Q: What surface does this nanobody cover on its target, a pentatricopeptide repeat-containing protein from fabids?
Target sequence: MKSVYDLEPNIKHYGCMIDLLGRAGQLEEAEELVRSMPMRADIVIWGTLLAACRTHGNVEIGERAARSLAALEPSHGGSRVLLSNIYADAGRWEDVSVVRRVMQSQKTNRMPGCSGFVR
Starting nanobody: QVQLQESGGGLVQSGGSLRLSCAASRNVFSFLLMGWYRQAPGNQRELVASIFSDGNTSYVDSVKGRFTISRDIAENTVYLQMNSLNPEDTAVYYCKGWMLERDLIQTYWGKGTQVTVSS

Computed backbone of the complex, before any changes:
Amino acid sequence: MKSVYDLEPNIKHYGCMIDLLGRAGQLEEAEELVRSMPMRADIVIWGTLLAACRTHGNVEIGERAARSLAALEPSHGGSRVLLSNIYADAGRWEDVSVVRRVMQSQKTNRMPGCSGFVR
Amino acid sequence: QVQLQESGGGLVQSGGSLRLSCAASRNVFSFLLMGWYRQAPGNQRELVASIFSDGNTSYVDSVKGRFTISRDIAENTVYLQMNSLNPEDTAVYYCKGWMLERDLIQTYWGKGTQVTVSS
């Protein structure tokens, strides 16, 4: 049988809706659903929204999603890597430089499991 | 054009019951997700109950065990059965539907129905 983490099967249904909305580029509706769903969004759902923001070039929603993901996972640098990629894709090189300086100054010497996002 | 129309609101004593109806101009089983939101004065709308196209339901904690969302194909209607009502349930209740049309997810709102629970 499934683990304790599968006691909330409807979070997976909301995850599917977020993914569908994100792939369609309907990022405002996706963010609204994440915030209104009747259980707390997890790292996977915020990450799905953030990745869709990268794909569709939505910096404003991407910044908010990255902030929410970082609140759940403050010591993990994955949200900052995705955010810097959003800025780079948008040609916002000043913002890329700021995010990279923050990542370097925190002495997170290794990015575990994030090799594909950091050069 | 998809239309949603709520009915069934009204004034009820604390501990009482109401059943809200959301009549749809399209087959209610064709929505990816249908939900009931509520909004009390001065508050943001909150999603309190939802039903996915496969019949899975979810509820916020404050209404679990008291509210039941359901669908009826013959009436082409989504219901919200509200039992054991208390004054904190007082709000305008809105029906919302998500439908996939071509490459986009279209969303539709009803106009709302007032529920007032007296102490």

A: A mostly helical face. With each chain numbered sequentially, the target's Asn10, His13 and Tyr14 meet CDR2, Met17 meets all three CDRs, Leu20, Leu21, Gln26 and Glu29 meet CDR3, and Ser36 and Pro38 meet the framework. All structures and binding effects here are computed, not measured. Each round is compared with the parent sequence, the best design so far.

Q: How does S58L affect the predicted favourability of binding?

A: It goes down. The binder's Ser58, in CDR2, rests against the target's Asn10. With leucine the complex cannot be modelled reliably, so the new contacts are unknown, but the larger side chain may not fit.

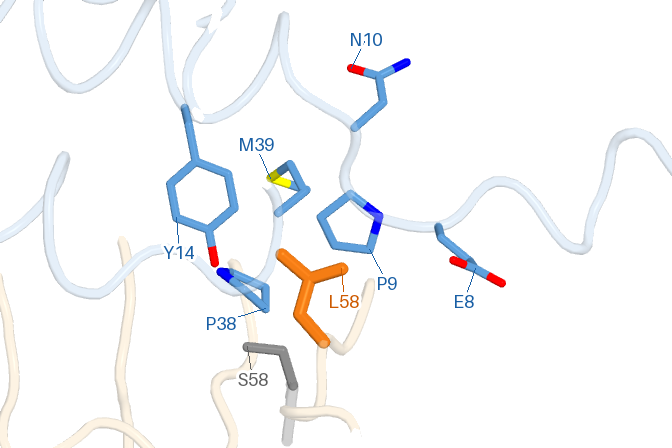
S58L near the target's Asn10, Tyr14 and Pro38, with the old side chain gray, the new one orange and target residues blue. In every panel, a dashed line is a polar contact in that particular model; only those that persist from model to model count as bonds in the text.

Q: Does F52T damage predicted binding?

A: It does; binding suffers. Phe52, in CDR2, lies against the target's His13, Tyr14 and Met17. Threonine gives no dependable arrangement, probably because it is too short to replace that broad ring.

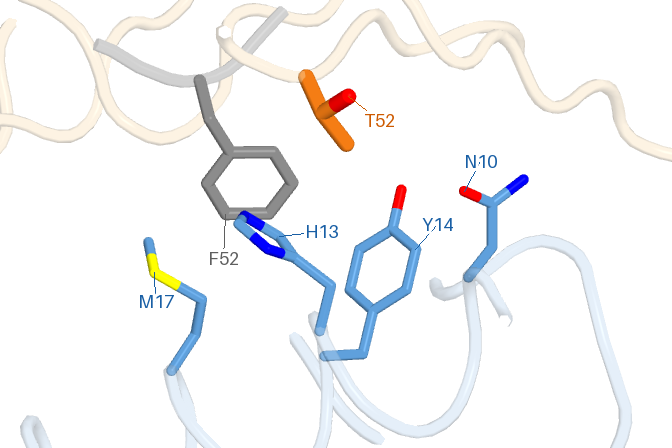
F52T beside the target's His13, Tyr14 and Met17.

Q: Does F52Y strengthen the binder's modelled hold?

A: No, it gets weaker. Tyrosine keeps the ring that meets the target's His13, Tyr14 and Met17, yet its placement is uncertain. The added hydroxyl may lack room or a hydrogen-bond partner.

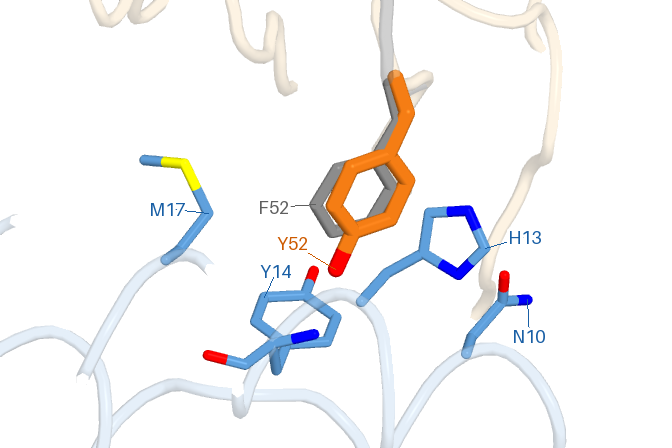
F52Y laid onto the parent's pose, near the target's His13, Tyr14 and Met17.

Q: Which direction does predicted binding move with T57L?

A: Downward. Thr57, in CDR2, hydrogen-bonds to the target's Asn10 through its backbone. Leucine could in principle do the same, so the contacts don't explain the loss, and the variant yields no trustworthy structure.

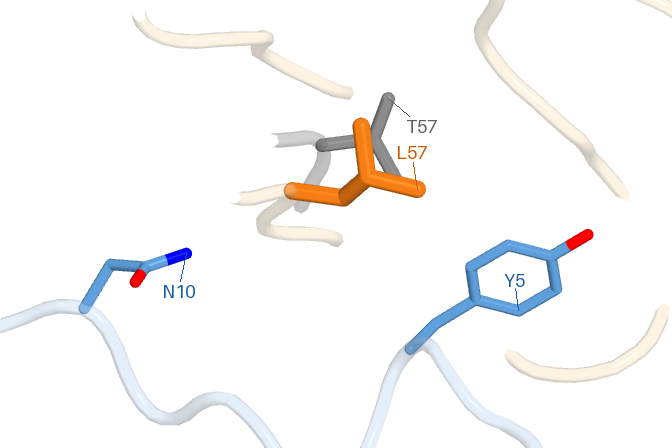
T57L near the target's Tyr5 and Asn10.

Q: What does I105R do to the computed favourability of binding?

A: It lowers it. Ile105, in CDR3, touches the target's Leu20 and Leu21, and its backbone hydrogen-bonds to the target's Gln26. Arginine leaves the docking unresolved, and a long, charged side chain likely suits those greasy leucines poorly.

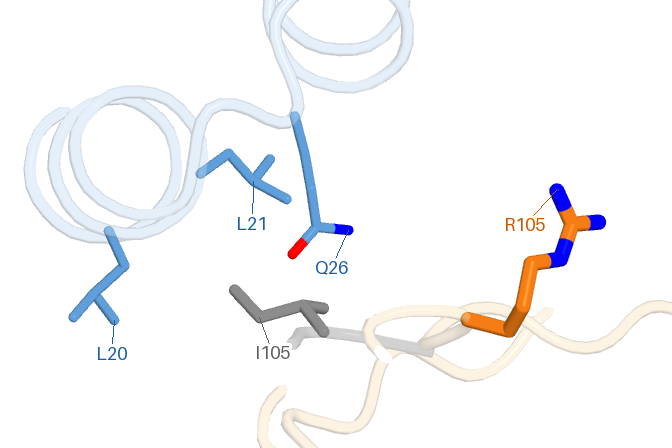
I105R laid onto the parent's pose, near the target's Leu20, Leu21 and Gln26.

Q: Is F52R predicted to harm binding?

A: It is, and no clear binding mode emerges. Arginine puts a flexible, charged chain where phenylalanine covers the target's His13, Tyr14 and Met17. With the threonine and tyrosine results, this suggests a preference for a plain nonpolar ring.

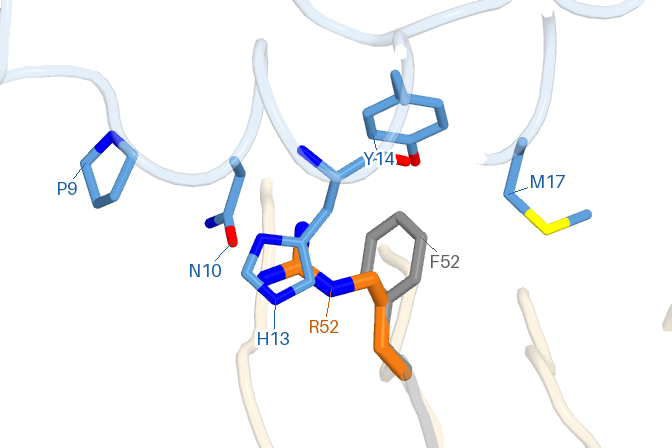
F52R laid onto the parent's pose, near the target's His13, Tyr14 and Met17.

Q: Does L32D tighten the predicted grip?

A: No, it loosens it. Leu32, in CDR1, sits against the target's Met17. The aspartate variant cannot be placed with confidence, plausibly because shielding a charge from water beside methionine is costly.

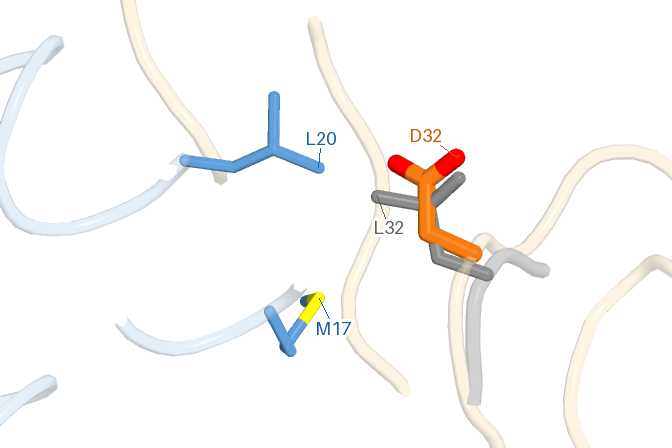
L32D beside the target's Met17 and Leu20.

Q: Which way does S58T move modelled binding?

A: Down. Threonine keeps serine's hydroxyl and adds only a methyl group, yet the complex becomes uncertain. Since leucine also loses, space beside the target's Asn10 may be tight. The starting design remains the parent sequence.

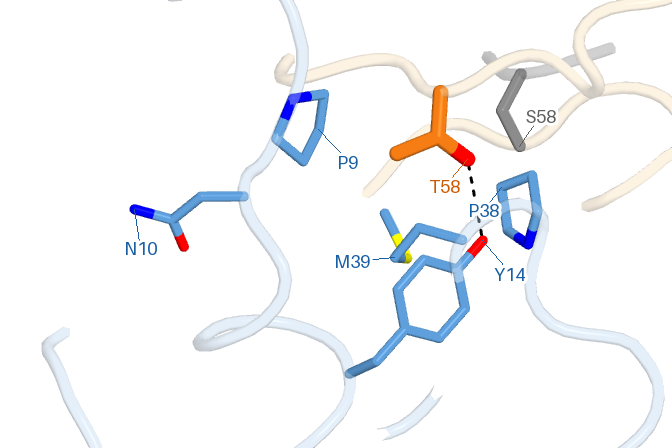
S58T near the target's Asn10, Tyr14 and Pro38.

Q: How does predicted favourability respond to I105V?

A: It rises sharply, and I105V enters the parent sequence. Valine keeps isoleucine's contacts with the target's Leu20 and Leu21 and the backbone hydrogen bond to Gln26, while the binder's Val60 leaves the target's Pro38. Those contacts don't explain so large a gain, though the shorter side chain may let CDR3 settle more comfortably.

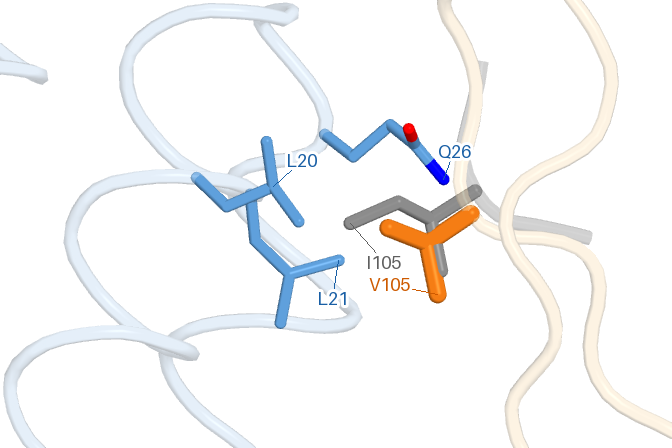
I105V beside the target's Leu20, Leu21 and Gln26.

Q: On this parent sequence, does F52Y damage predicted binding?

A: It does, severely. Phe52 now touches the target's Asn10 as well as His13, Tyr14 and Met17. Tyrosine again has no reliable placement, supporting the idea that its hydroxyl is unwelcome.

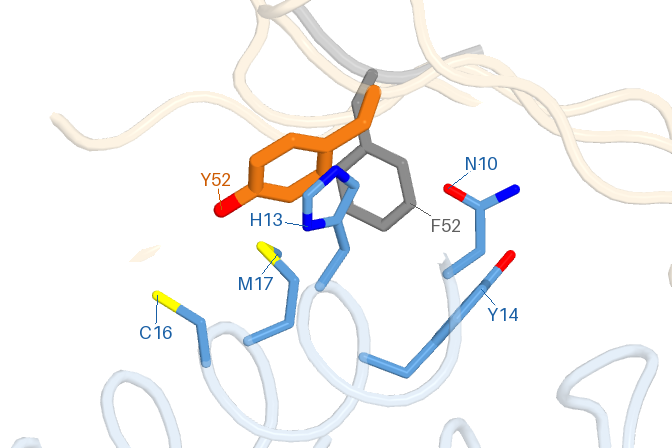
F52Y near the target's Asn10, His13, Tyr14 and Met17.

Q: Does M99L strengthen the modelled hold?

A: No, it stays roughly where it was. Neither methionine nor leucine at this CDR3 position keeps any lasting contact with the target, which probably explains the indifference. Met99 stays.

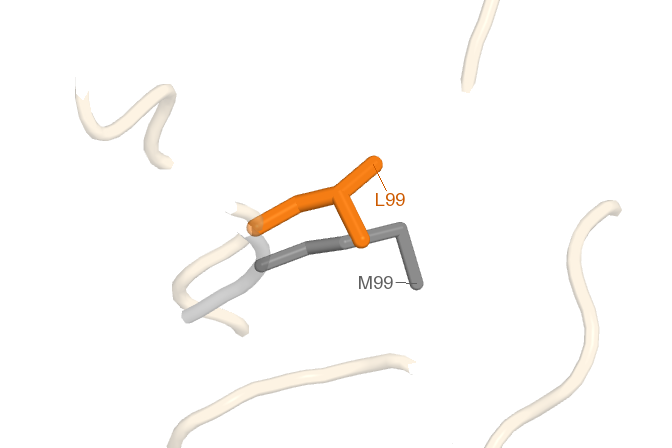
M99L, with no target residue close enough to be drawn.

Q: Where does D103G take predicted binding?

A: Nowhere; it stays about flat. Asp103, in CDR3, only grazes the target's Ala24, as does glycine. The acidic side chain seems to contribute little, and the parent sequence is unchanged.

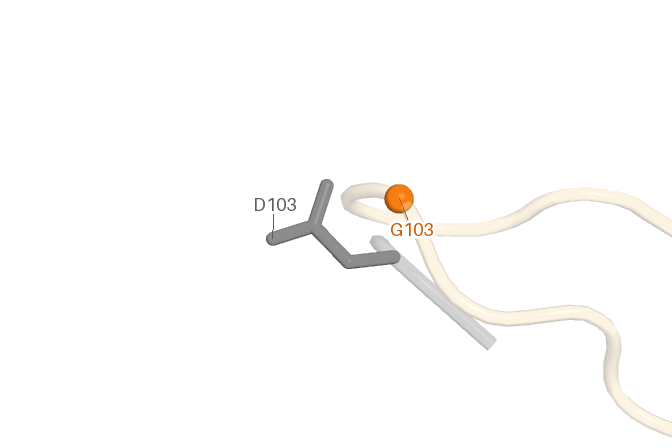
D103G, with no target residue near enough to appear.

Q: How is computed favourability affected by S50D?

A: It falls steeply. Ser50, in CDR2, hydrogen-bonds to the target's Tyr14. Aspartate can accept hydrogen bonds too, but gives no credible complex, perhaps because it is larger and charged.

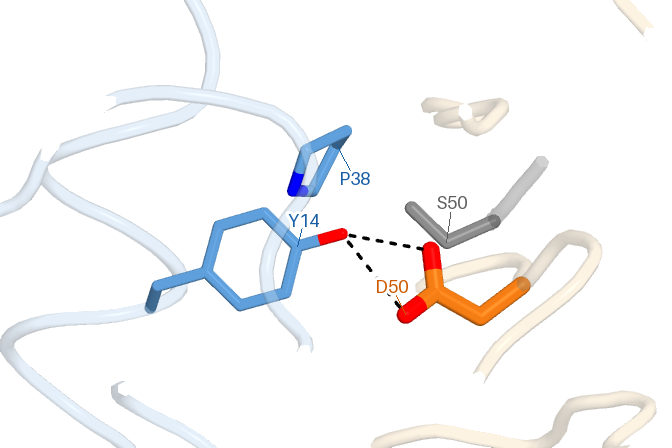
S50D near the target's Tyr14 and Pro38.

Q: Does S50V hurt predicted binding?

A: It does, badly, and the binder's position becomes uncertain. Valine has no hydroxyl to offer the target's Tyr14. Together, the two substitutions suggest that this site needs something small, neutral and polar.

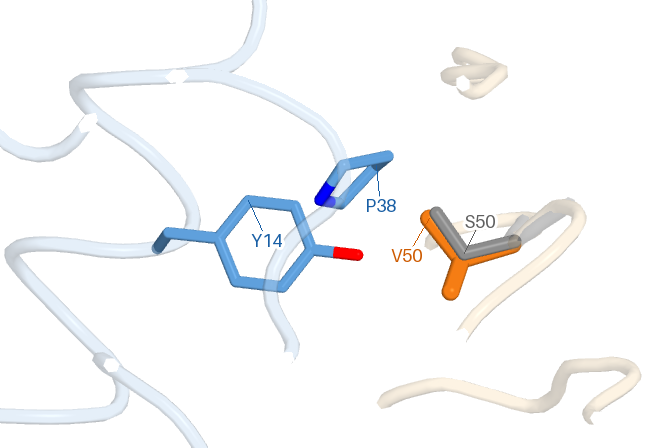
S50V laid onto the parent's pose, near the target's Tyr14 and Pro38.

Q: Is L100R expected to strengthen the binder's hold?

A: Yes, and it joins I105V in the parent sequence. Leu100, in CDR3, has no stable contact with the target, while arginine just brushes the target's Leu20. That hardly explains the gain. Arginine may simply suit a water-exposed position better.

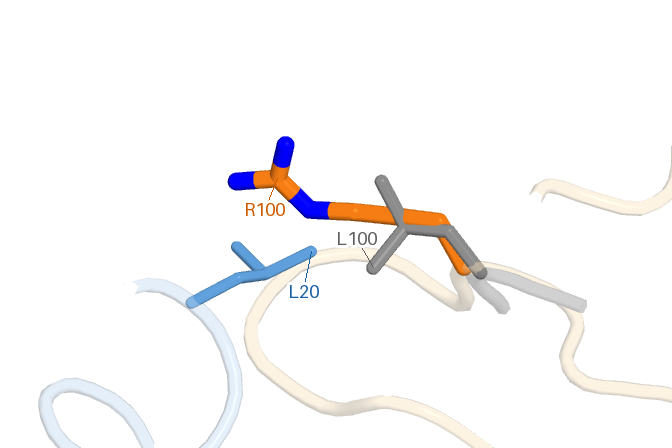
L100R near the target's Leu20.

Q: Which direction does modelled binding move with W98Y?

A: It stays about level, so Trp98 is kept. This CDR3 tryptophan lies against the target's Met17 and Leu33. Tyrosine keeps Met17, gives up Leu33, and both touches and hydrogen-bonds to the target's Glu29.

Elsewhere, the binder's Leu33 reaches the target's Leu33, Val60 regains the target's Pro38, and Ser58 switches its hydrogen bond from the target's Asn10 to Tyr14. The binder's Tyr37 and Leu104 lose the target's Ser36 and Gln26, respectively. Gains and losses appear to cancel.

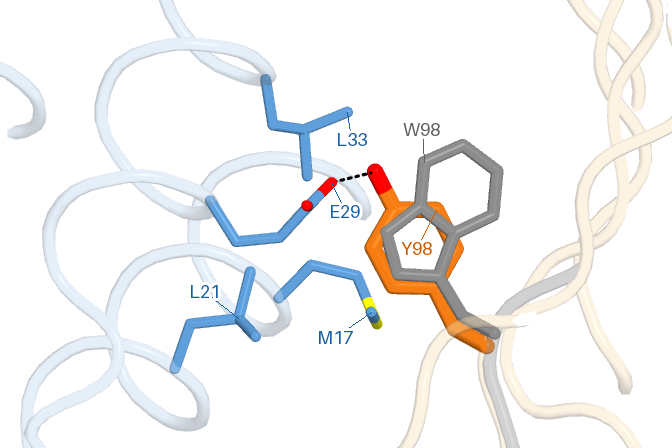
W98Y among the target's Met17, Leu21, Glu29 and Leu33.

Q: What does L104R do to predicted favourability?

A: It is essentially unaffected. Leu104, in CDR3, leans on the target's Gln26. Arginine keeps that contact and adds a hydrogen bond to the backbone of the target's Ala24, but the binder's Lys96 loses its salt bridge with the target's Glu29. One change may offset the other, and Leu104 stays.

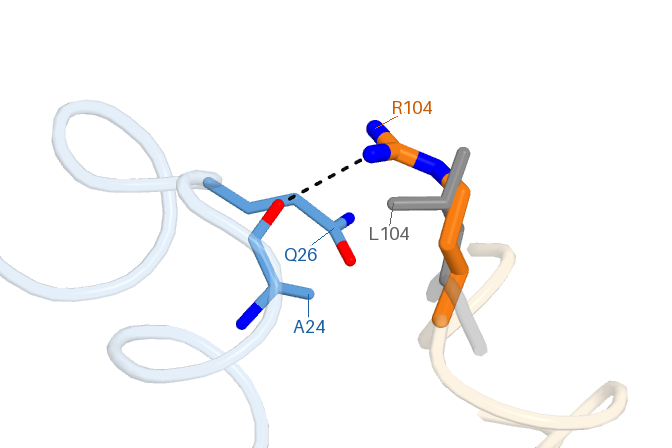
L104R beside the target's Ala24 and Gln26.

Q: Does V105Y damage computed binding?

A: It does, heavily. In this parent sequence Val105 touches the target's Leu21, with its backbone bonded to Gln26. Tyrosine keeps both and also reaches the target's Leu20 and Ala24. The binder's Val60 gains the target's Pro38, but its Leu33 loses the target's Met17 and its Tyr37 loses the bond to the target's Ser36. The bulky ring probably shifts the binder, so extra local contact need not mean a better fit.

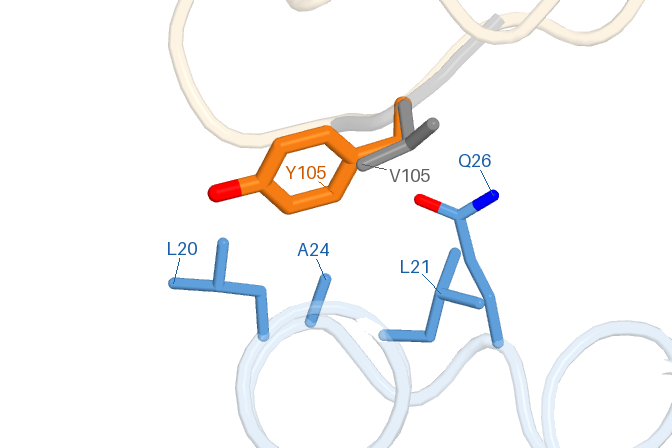
V105Y beside the target's Leu20, Leu21, Ala24 and Gln26.

Q: Does T107A strengthen the predicted hold?

A: No, it gets weaker, so Thr107 stays. This CDR3 threonine rests against the target's Glu29, which alanine scarcely reaches. The binder's Tyr37 and Leu104 also lose the target's Ser36 and Gln26, although Val60 gains the target's Pro38. Threonine may help steady this edge of the interface.

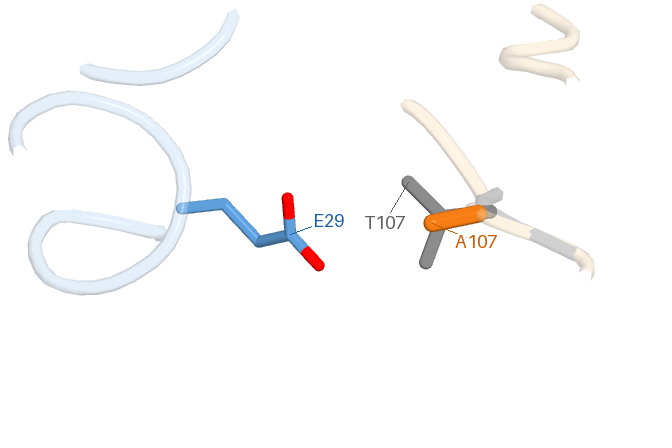
T107A near the target's Glu29, with the old binder laid onto the new pose.

Q: Which design is best overall?

A: The one carrying I105V+L100R. It is predicted to bind far better than the start, although its modelled interface is only moderately certain.
Final sequence: QVQLQESGGGLVQSGGSLRLSCAASRNVFSFLLMGWYRQAPGNQRELVASIFSDGNTSYVDSVKGRFTISRDIAENTVYLQMNSLNPEDTAVYYCKGWMRERDLVQTYWGKGTQVTVSS

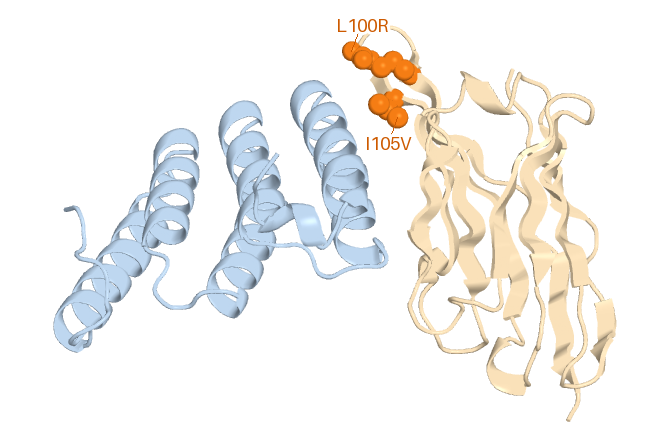
The final complex, with the target pale blue, the binder pale orange and the side chains that differ from the start as orange spheres.

Q: What does this target want from a binder?

A: Around the target's Asn10, His13 and Tyr14, the predictions favor a closely fitted CDR2: phenylalanine at 52, small serines at 50 and 58, and threonine at 57. The target's Met17 is best met by nonpolar Leu32 and an aromatic residue at 98, either tryptophan or tyrosine.

Beside the target's Leu21, they favor a compact nonpolar valine at binder position 105, its backbone bonded to the target's Gln26. Thr107 is preferred to alanine against the target's Glu29, and Lys96 forms salt bridges with the target's Glu29 and Glu32, though it is never varied. At the margins, arginine is favored over leucine at binder position 100, while 99, 103 and 104 tolerate the changes tried.

The predictions argue against acidic side chains at binder positions 32 and 50, losing the hydroxyl at 50, even a conservative swap at 52, and extra bulk at 58 or 105.